# Nanobody variants against a YdhG-like domain protein

Target, a YdhG-like domain-containing protein from Actinomycetota: MRGRSTAPTHEAYIEGLDEPRRGEIRALHELIRRVVPQLEPTMEFGMPGYGTYHYRYASGREGDWALVAMASNKRYISLYVSATTEDGRYLAESCAERLPKASIGKSCIRVKRVADLDLDVVAELLTEAAARPPGALR

Starting nanobody: QLQLVESGGGLVQAGGSLRLSCTASGSTFLMGWFRQGPGKEREFVASILVKSGLTYYVDSVKGRFTISRDNAKNTLYLQMNSLKSEDTAVYYCAAYRSVSPTSYAHWGKGTRVTVSS

Folding the sequences together gives this model.
């Protein structure tokens, strides 16, 4: 992850950005809050996060991570969605054909601008992600 | 100007069932149910994405409540089974008209559900 933030809140993070990026991140923030309002906002991972879950590897290593998160990077926006399908595939990767302007790898969706996202597809992804336990451990 | 009209609330014994309805006066992107119990903050219950039909539930109602929608009637439903006293609340229908960041939540006036033990 790039650009760890010390902002104490989502609003502080958003207000610290220049336009047009500020408006773009606000739009994603508002979408997440509307679609999956039960996912509690958190900045504990150094970026705008939504919901947390506990993971444990077979080795015994464990910790907490965000169900959904986003980051404003210099050249792109990252949207992280930690959910997997029942067969262990990353849910975000299932959206690849419907998000042709995004670069998707594992849990990370990258776009140059928010206008490159079909927000109906993102809303579907968020809804499915919130209904599923994360399958992949970090 | 989106109007949301709820109905179906009432008094029911624990273990019983109720079906709530909410009719919307125009198009919607996201519809859902929230509830506010006595002395509590309003909390999310369930939602449905109008276009895809995908649903989501708070954990405490999973397996007991079913959200659904009749697209032809523009009507949202909440089937509530195996009701518990903690489900006692005013239930509010809520909707967003679009994905736009300037879209705001529209709320119904609420319908009261009382679950007696």
């Amino acid at each position: 992850m790039r650009g760890r933030s010390t902002a104490p809140t989502h609003e502080a993070y958003i207000e610290g950005l220049d336009e047009p990026r500020r408006g773009e991140i606000r739009a994603l923030h508002e979408l997440i809050r509307r679609v999956v309002p039960q996912l509690e906002p958190t900045m504990e991972f150094g970026m705008p996060g939504y919901g947390t879950y506990h993971y444990r590897y077979a080795s015994g290593r464990e910790g907490d991570w965000a169900l959904v998160a986003m980051a404003s990077n210099k050249r792109y926006i990252s949207l992280y969605v930690s959910a997997t399908t029942e067969d262990g595939r990353y849910l975000a990767e299932s959206c690849a054909e419907r998000l042709p302007k995004a670069s998707i790898g594992k849990s990370c969706i990258r776009v140059k601008r928010v206008a490159d996202l079909d927000l109906d597809v993102v809303a579907e992804l968020l809804t499915e992600a919130a209904a599923r336990p994360p399958g992949a451990l970090r | 100007q989106l109007q949301l009209v709820e109905s179906g609330g009432g008094l029911v014994q624990a273990g019983g069932s109720l079906r709530l309805s909410c009719t919307a006066s125009g198009s919607t992107f996201l519809m859902g149910w929230f509830r506010q119990g006595p002395g509590k903050e309003r909390e999310f219950v369930a939602s449905i994405l109008v276009k895809s039909g995908l649903t989501y539930y708070v954990d405490s109602v999973k397996g007991r409540f079913t959200i659904s929608r009749d697209n032809a009637k523009n009507t949202l439903y909440l089937q509530m089974n195996s009701l518990k006293s903690e489900d006692t609340a005013v239930y509010y229908c809520a909707a967003y008209r679009s994905v736009s960041p300037t879209s705001y939540a529209h709320w119904g006036k609420g319908t009261r559900v009382t679950v007696s033990s």

The site comprised two helical stretches of the target and a loop. One stretch carried A27, L31, R34 and V35 and led into the loop from V36 to L39. The other mixed L119, A123, T127 and A130 with the acidic D120, E124 and E128.

All structures and binding effects here were computed rather than measured, and could be mistaken. Numbering is sequential along each chain, with no antibody scheme, and every swap is in the binder.

## 1. Y96->W, S100->D

With Y96->W and S100->D included, the binder was predicted to track the starting design closely, and neither swap was kept. Both positions lay in CDR3. W96 rested against target R34 as tyrosine had, and D100 retained serine's backbone hydrogen bond to the same arginine. Either ring can lie along an arginine, and a main-chain bond can survive a new side chain, which may explain the tie.

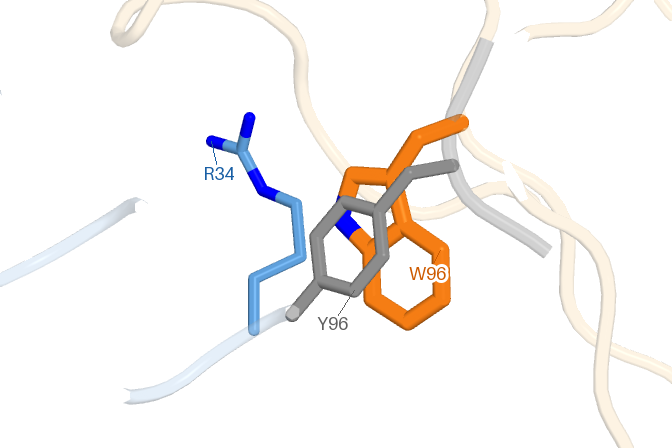
Y96->W beside target R34, with the old side chain in gray, the new one in orange and the target in blue. Only one of the repeated predictions is pictured each time, with dashes for its possible hydrogen bonds; the text follows the consensus of the predictions, so the two can differ.

## 2. L49->K, L54->K, S103->K

For the L49->K, L54->K and S103->K variant, expected binding was far weaker than the starting design's. In CDR2, L49 had packed against target A123 and E124, and L54 against E124 and E128. Binder S103 had made a backbone hydrogen bond to target R34. The variant had no reliable placement. Lysines might seem suited to those glutamates, but losing the leucines' nonpolar packing may have outweighed any charge attraction.

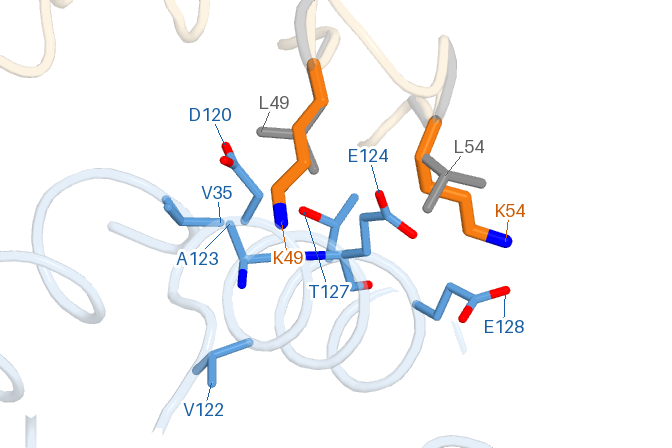
L49->K and L54->K overlaid on the earlier pose, near target A123, E124, T127 and E128.

## 3. F29->W, P101->S, T102->D

With F29->W, P101->S and T102->D in place, the modelled binder fell far short of the starting design. F29, in CDR1, had lain against target V35 and A123. In CDR3, P101 had touched target A27 and formed a backbone hydrogen bond with R34, while T102 had no lasting contact. No dependable complex emerged, so the loss could not be assigned to one swap.

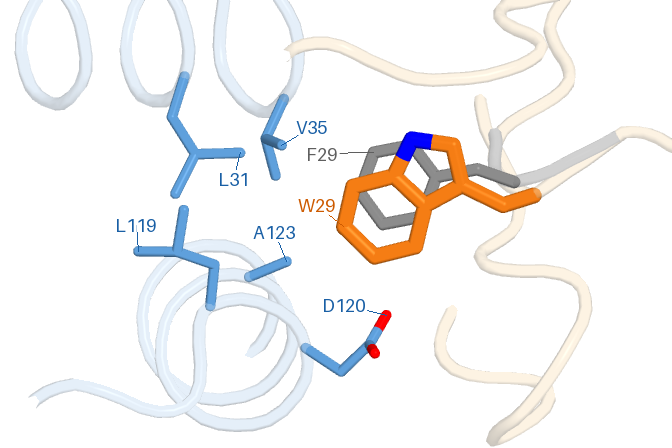
F29->W overlaid on the earlier pose, among target L31, V35, L119, D120 and A123.

## 4. S47->G, S98->R

The S47->G and S98->R variant was predicted to bind much less tightly than the starting design. Binder S47, at the edge of CDR2, had only grazed target V35, and binder S98 had just brushed target R34. Such faint contacts did not explain why the variant lacked a clear binding position. Glycine may have loosened the backbone, or arginine may have disturbed CDR3.

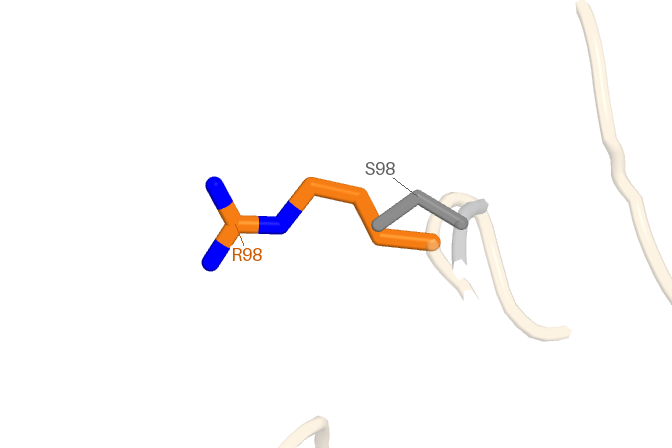
S98->R overlaid on the earlier pose, with no target residue close enough to draw.

## 5. P101->S, A105->I

Making P101->S and A105->I would, by the prediction, severely compromise binding relative to the starting design. Binder P101 had contacted target A27 and R34, whereas A105, late in CDR3, had no steady partner. The new arrangement was uncertain. A polar serine may suit the spot beside target A27 poorly, although an effect of isoleucine on the loop could not be excluded.

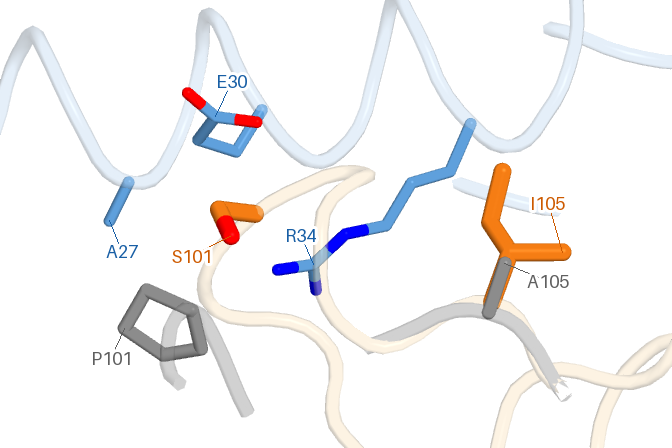
P101->S and A105->I overlaid on the earlier pose, with target A27, E30 and R34.

## 6. P101->A, S103->D

P101->A with S103->D was likely a wash for predicted binding, so the starting design remained the best design so far. Binder A101 preserved proline's packing against target A27 and its backbone hydrogen bond to R34. Binder D103 also held the backbone bond to R34 that serine had made. The proline ring thus seemed dispensable here when another small nonpolar residue took its place.

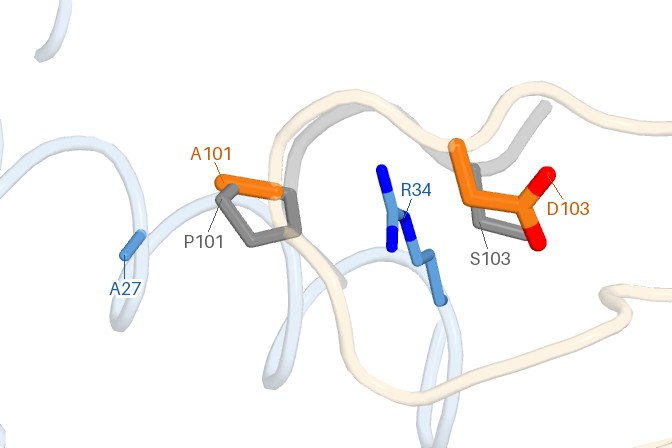
P101->A and S103->D beside target A27 and R34.

## 7. F29->D, S52->M, P101->K

As long as it carried F29->D, S52->M and P101->K, the binder was predicted to greatly underperform the best design so far. Binder F29 had covered target V35 and A123, S52 had met target E124, and P101 had sat against target A27. The variant could not be placed with confidence. Two swaps put charges where nonpolar groups had met, a plausible cost because charged groups resist losing their surrounding water.

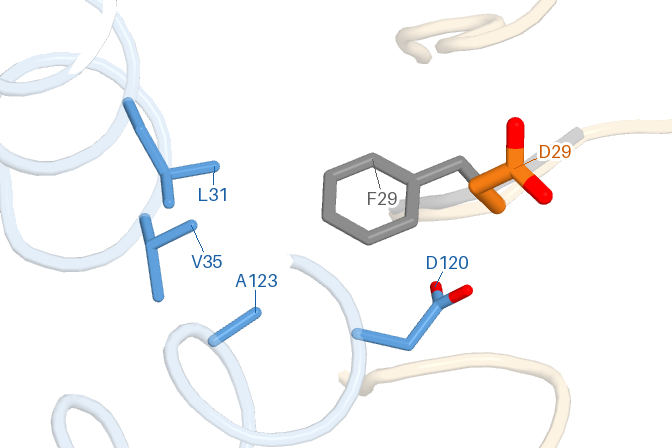
F29->D overlaid on the earlier pose, among target L31, V35, D120 and A123.

## 8. F29->W, T102->S

For the F29->W and T102->S variant, binding was expected to be far stronger than that of the best design so far, and both swaps were carried forward. W29 kept phenylalanine's contacts with target V35 and A123, reached L31 and formed a hydrogen bond with D120. Binder position 102 had no stable contact before or after.

Tryptophan offers a broad nonpolar face and a ring NH, a good match for a hydrophobic patch bordered by aspartate. That made it the likelier contributor, although it was not tested alone. Its presence in variant 3 suggested that accompanying swaps could mask its benefit.

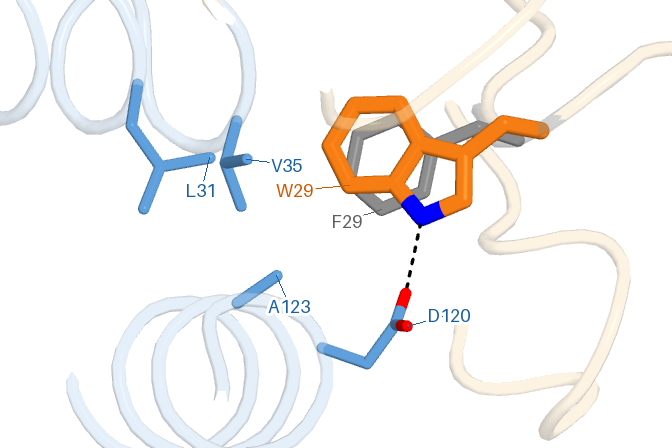
F29->W among target L31, V35, D120 and A123.

## 9. P101->S, S103->A

With P101->S and S103->A in place, the modelled binder appeared to underperform the best design so far, now variant 8. S101 still touched target A27 but lost the backbone hydrogen bond to R34. Binder A103 lost its bond too and only skimmed that arginine. Binder V99 gained a backbone bond to R34, apparently without making up the difference. The side chains may have mattered indirectly, by shaping the CDR3 backbone.

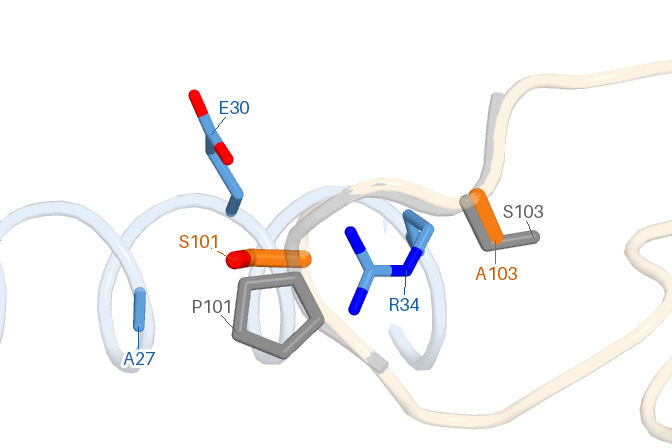
P101->S and S103->A near target A27, E30 and R34.

## 10. W29->H, L54->N

The W29->H and L54->N variant was computed to bind far less tightly than the best design so far. W29 had spanned target L31, V35 and A123 while bonding to D120, and binder L54 had leaned on target E124 and E128. No trustworthy pose was obtained. Both replacements can form hydrogen bonds but offer less nonpolar surface, so lost packing was a reasonable explanation.

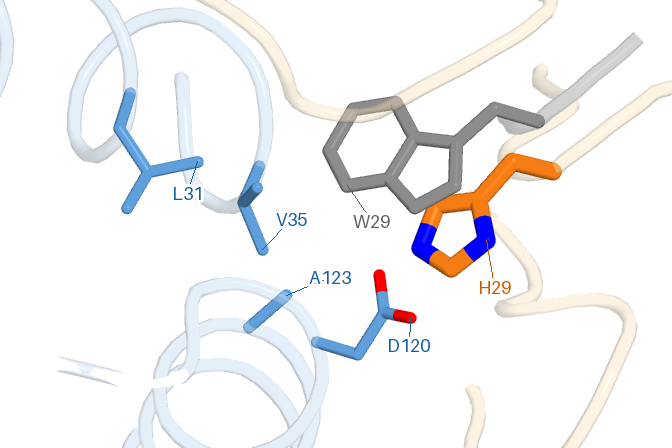
W29->H with target L31, V35, D120 and A123.

## 11. L30->W, S47->R, Y56->N

If L30->W, S47->R and Y56->N were made in the best design so far, predicted binding would be badly compromised. Binder L30 had contacted target R34 and V35, S47 had scarcely reached V35, and Y56 had lain across target V36, Q38 and A130. The variant's position was unresolved. Two bulkier residues may have crowded the area around V35, while asparagine offered less surface to the target loop.

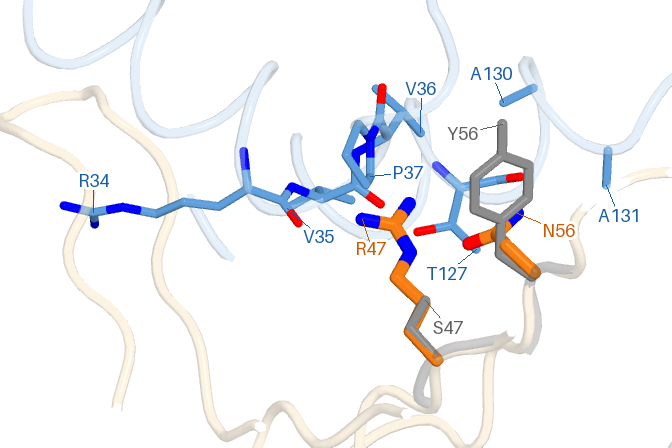
Y56->N and S47->R overlaid on the earlier pose, near target V35, V36, P37 and A130.

## 12. W29->F, Y96->H, P101->S

Together, W29->F, Y96->H and P101->S were likely a major setback for predicted binding against the best design so far. Phenylalanine lacked the NH that W29 had offered target D120. The other swaps altered two binder residues that had engaged target R34, Y96 by packing and P101 through its backbone. With no convincing pose to inspect, weakening at both places remained an inference.

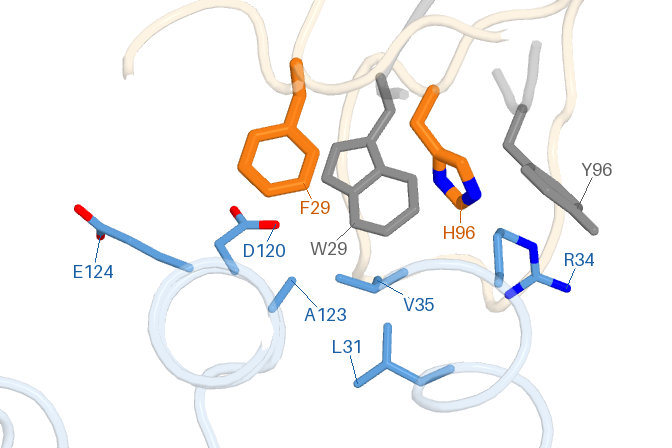
W29->F and Y96->H with target L31, R34, V35, D120 and A123.

## 13. S47->F, S52->N, Y56->S

With S47->F, S52->N and Y56->S included, the binder was expected to stay about level with the best design so far, and the swaps were not kept. F47 reached target P37, and N52 added a hydrogen bond to its packing on target E124. S56 gave up tyrosine's packing and only brushed target V35 and Q38.

Elsewhere, binder F44, L49 and V99 gained contacts with target Q38, T127 and D120, respectively. Binder W29 lost target L31, and binder V58 lost target Q38. The gains and losses seemed to cancel.

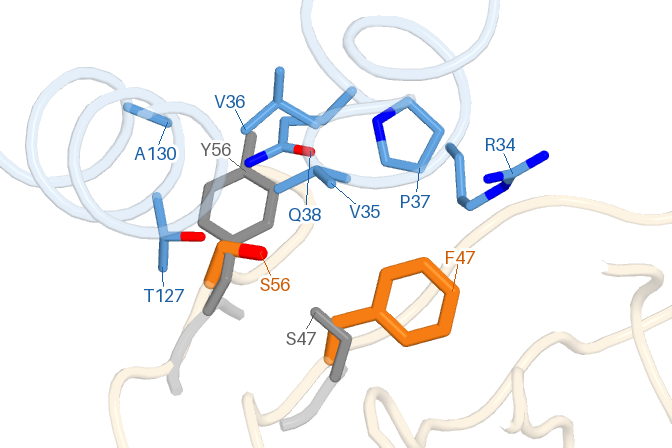
Y56->S and S47->F near target V35, V36, P37, Q38 and A130.

## 14. V99->N, S103->D, A105->Q

For the V99->N, S103->D and A105->Q variant, expected binding was stronger than that of the best design so far, and all three swaps were carried forward. N99 retained valine's contact with target L119 and added a hydrogen bond to D120. Binder D103 kept the backbone bond to target R34, and position 105 still had no steady contact. Framework residue F44 also picked up target Q38.

An amide can donate a hydrogen bond to aspartate, making N99 a plausible source of the gain. D103 might also have complemented the charge of R34, but these contributions were not separated.

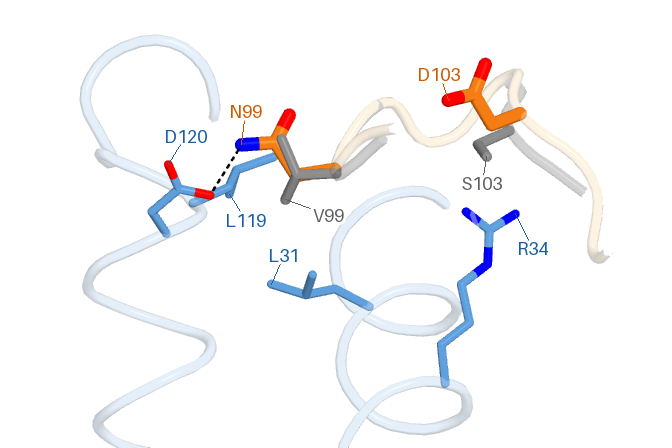
V99->N and S103->D with target L31, R34, L119 and D120.

## 15. K51->Y, D103->Y

With K51->Y and D103->Y in place, the binder's predicted affinity fell far below that of the best design so far, now variant 14. K51, in CDR2, had made only glancing contact with target D120, and binder D103 had held a backbone bond to target R34. The variant had no well-defined pose. Each swap replaced a charge near an opposite one with a bulky ring, so lost attraction and crowding were both possible.

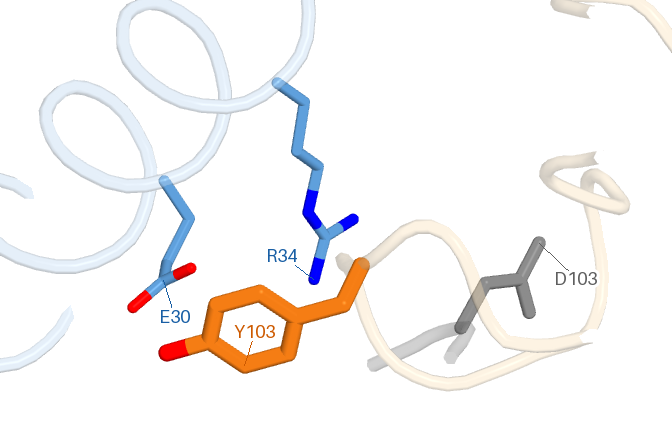
D103->Y overlaid on the earlier pose, beside target E30 and R34.

## 16. L49->W, N99->Y, P101->L

The L49->W, N99->Y and P101->L variant was predicted to bind much less tightly than the best design so far. Binder L49 had fitted against target A123 and E124, N99 against L119 and D120, and P101 against A27 and R34. The new contacts could not be established. All three side chains grew, possibly beyond the room available against the helices.

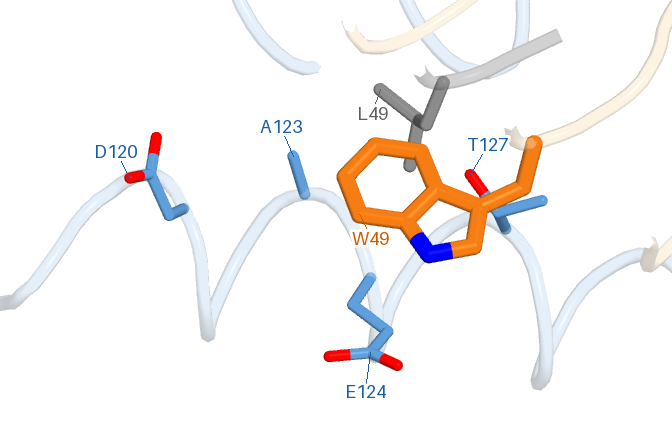
L49->W near target D120, A123, E124 and T127.

## The final design and what the target wants

The best design overall was variant 14, carrying F29->W, V99->N, T102->S, S103->D and A105->Q relative to the start. It was predicted to bind far better than the starting nanobody, with a confidently modelled interface.

Final nanobody: QLQLVESGGGLVQAGGSLRLSCTASGSTWLMGWFRQGPGKEREFVASILVKSGLTYYVDSVKGRFTISRDNAKNTLYLQMNSLKSEDTAVYYCAAYRSNSPSDYQHWGKGTRVTVSS

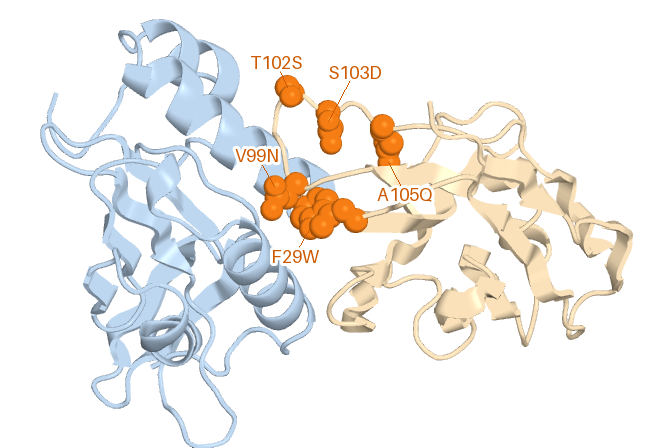
The final complex, with the target in pale blue, the binder in pale orange and side chains that differ from the start as orange spheres.

The predictions favored nonpolar packing combined with hydrogen bonds to target D120. Tryptophan at binder position 29 supplied both, lying against target L31 and A123 in the final complex, and asparagine at 99 did likewise beside target L119. Target R34 was best served by a large aromatic residue at binder 96 and backbone bonds from 100, 101 and 103. Proline or alanine suited 101, and serine or aspartate suited 100 and 103.

Binder leucines 49 and 54 and serine 52 covered the helix around target E124, while binder F44, Y56 and V58 met the target loop around P37 and Q38. Losing the ring at 56 was tolerated in a variant that also added one at 47.

The predictions disfavored combinations with aspartate or histidine at binder 29, lysine or tryptophan at 49, lysine or asparagine at 54, serine or larger residues such as leucine and lysine at 101, or bulky residues at 99 or 103. Every variant held several swaps, so these preferences for single positions remain inferences.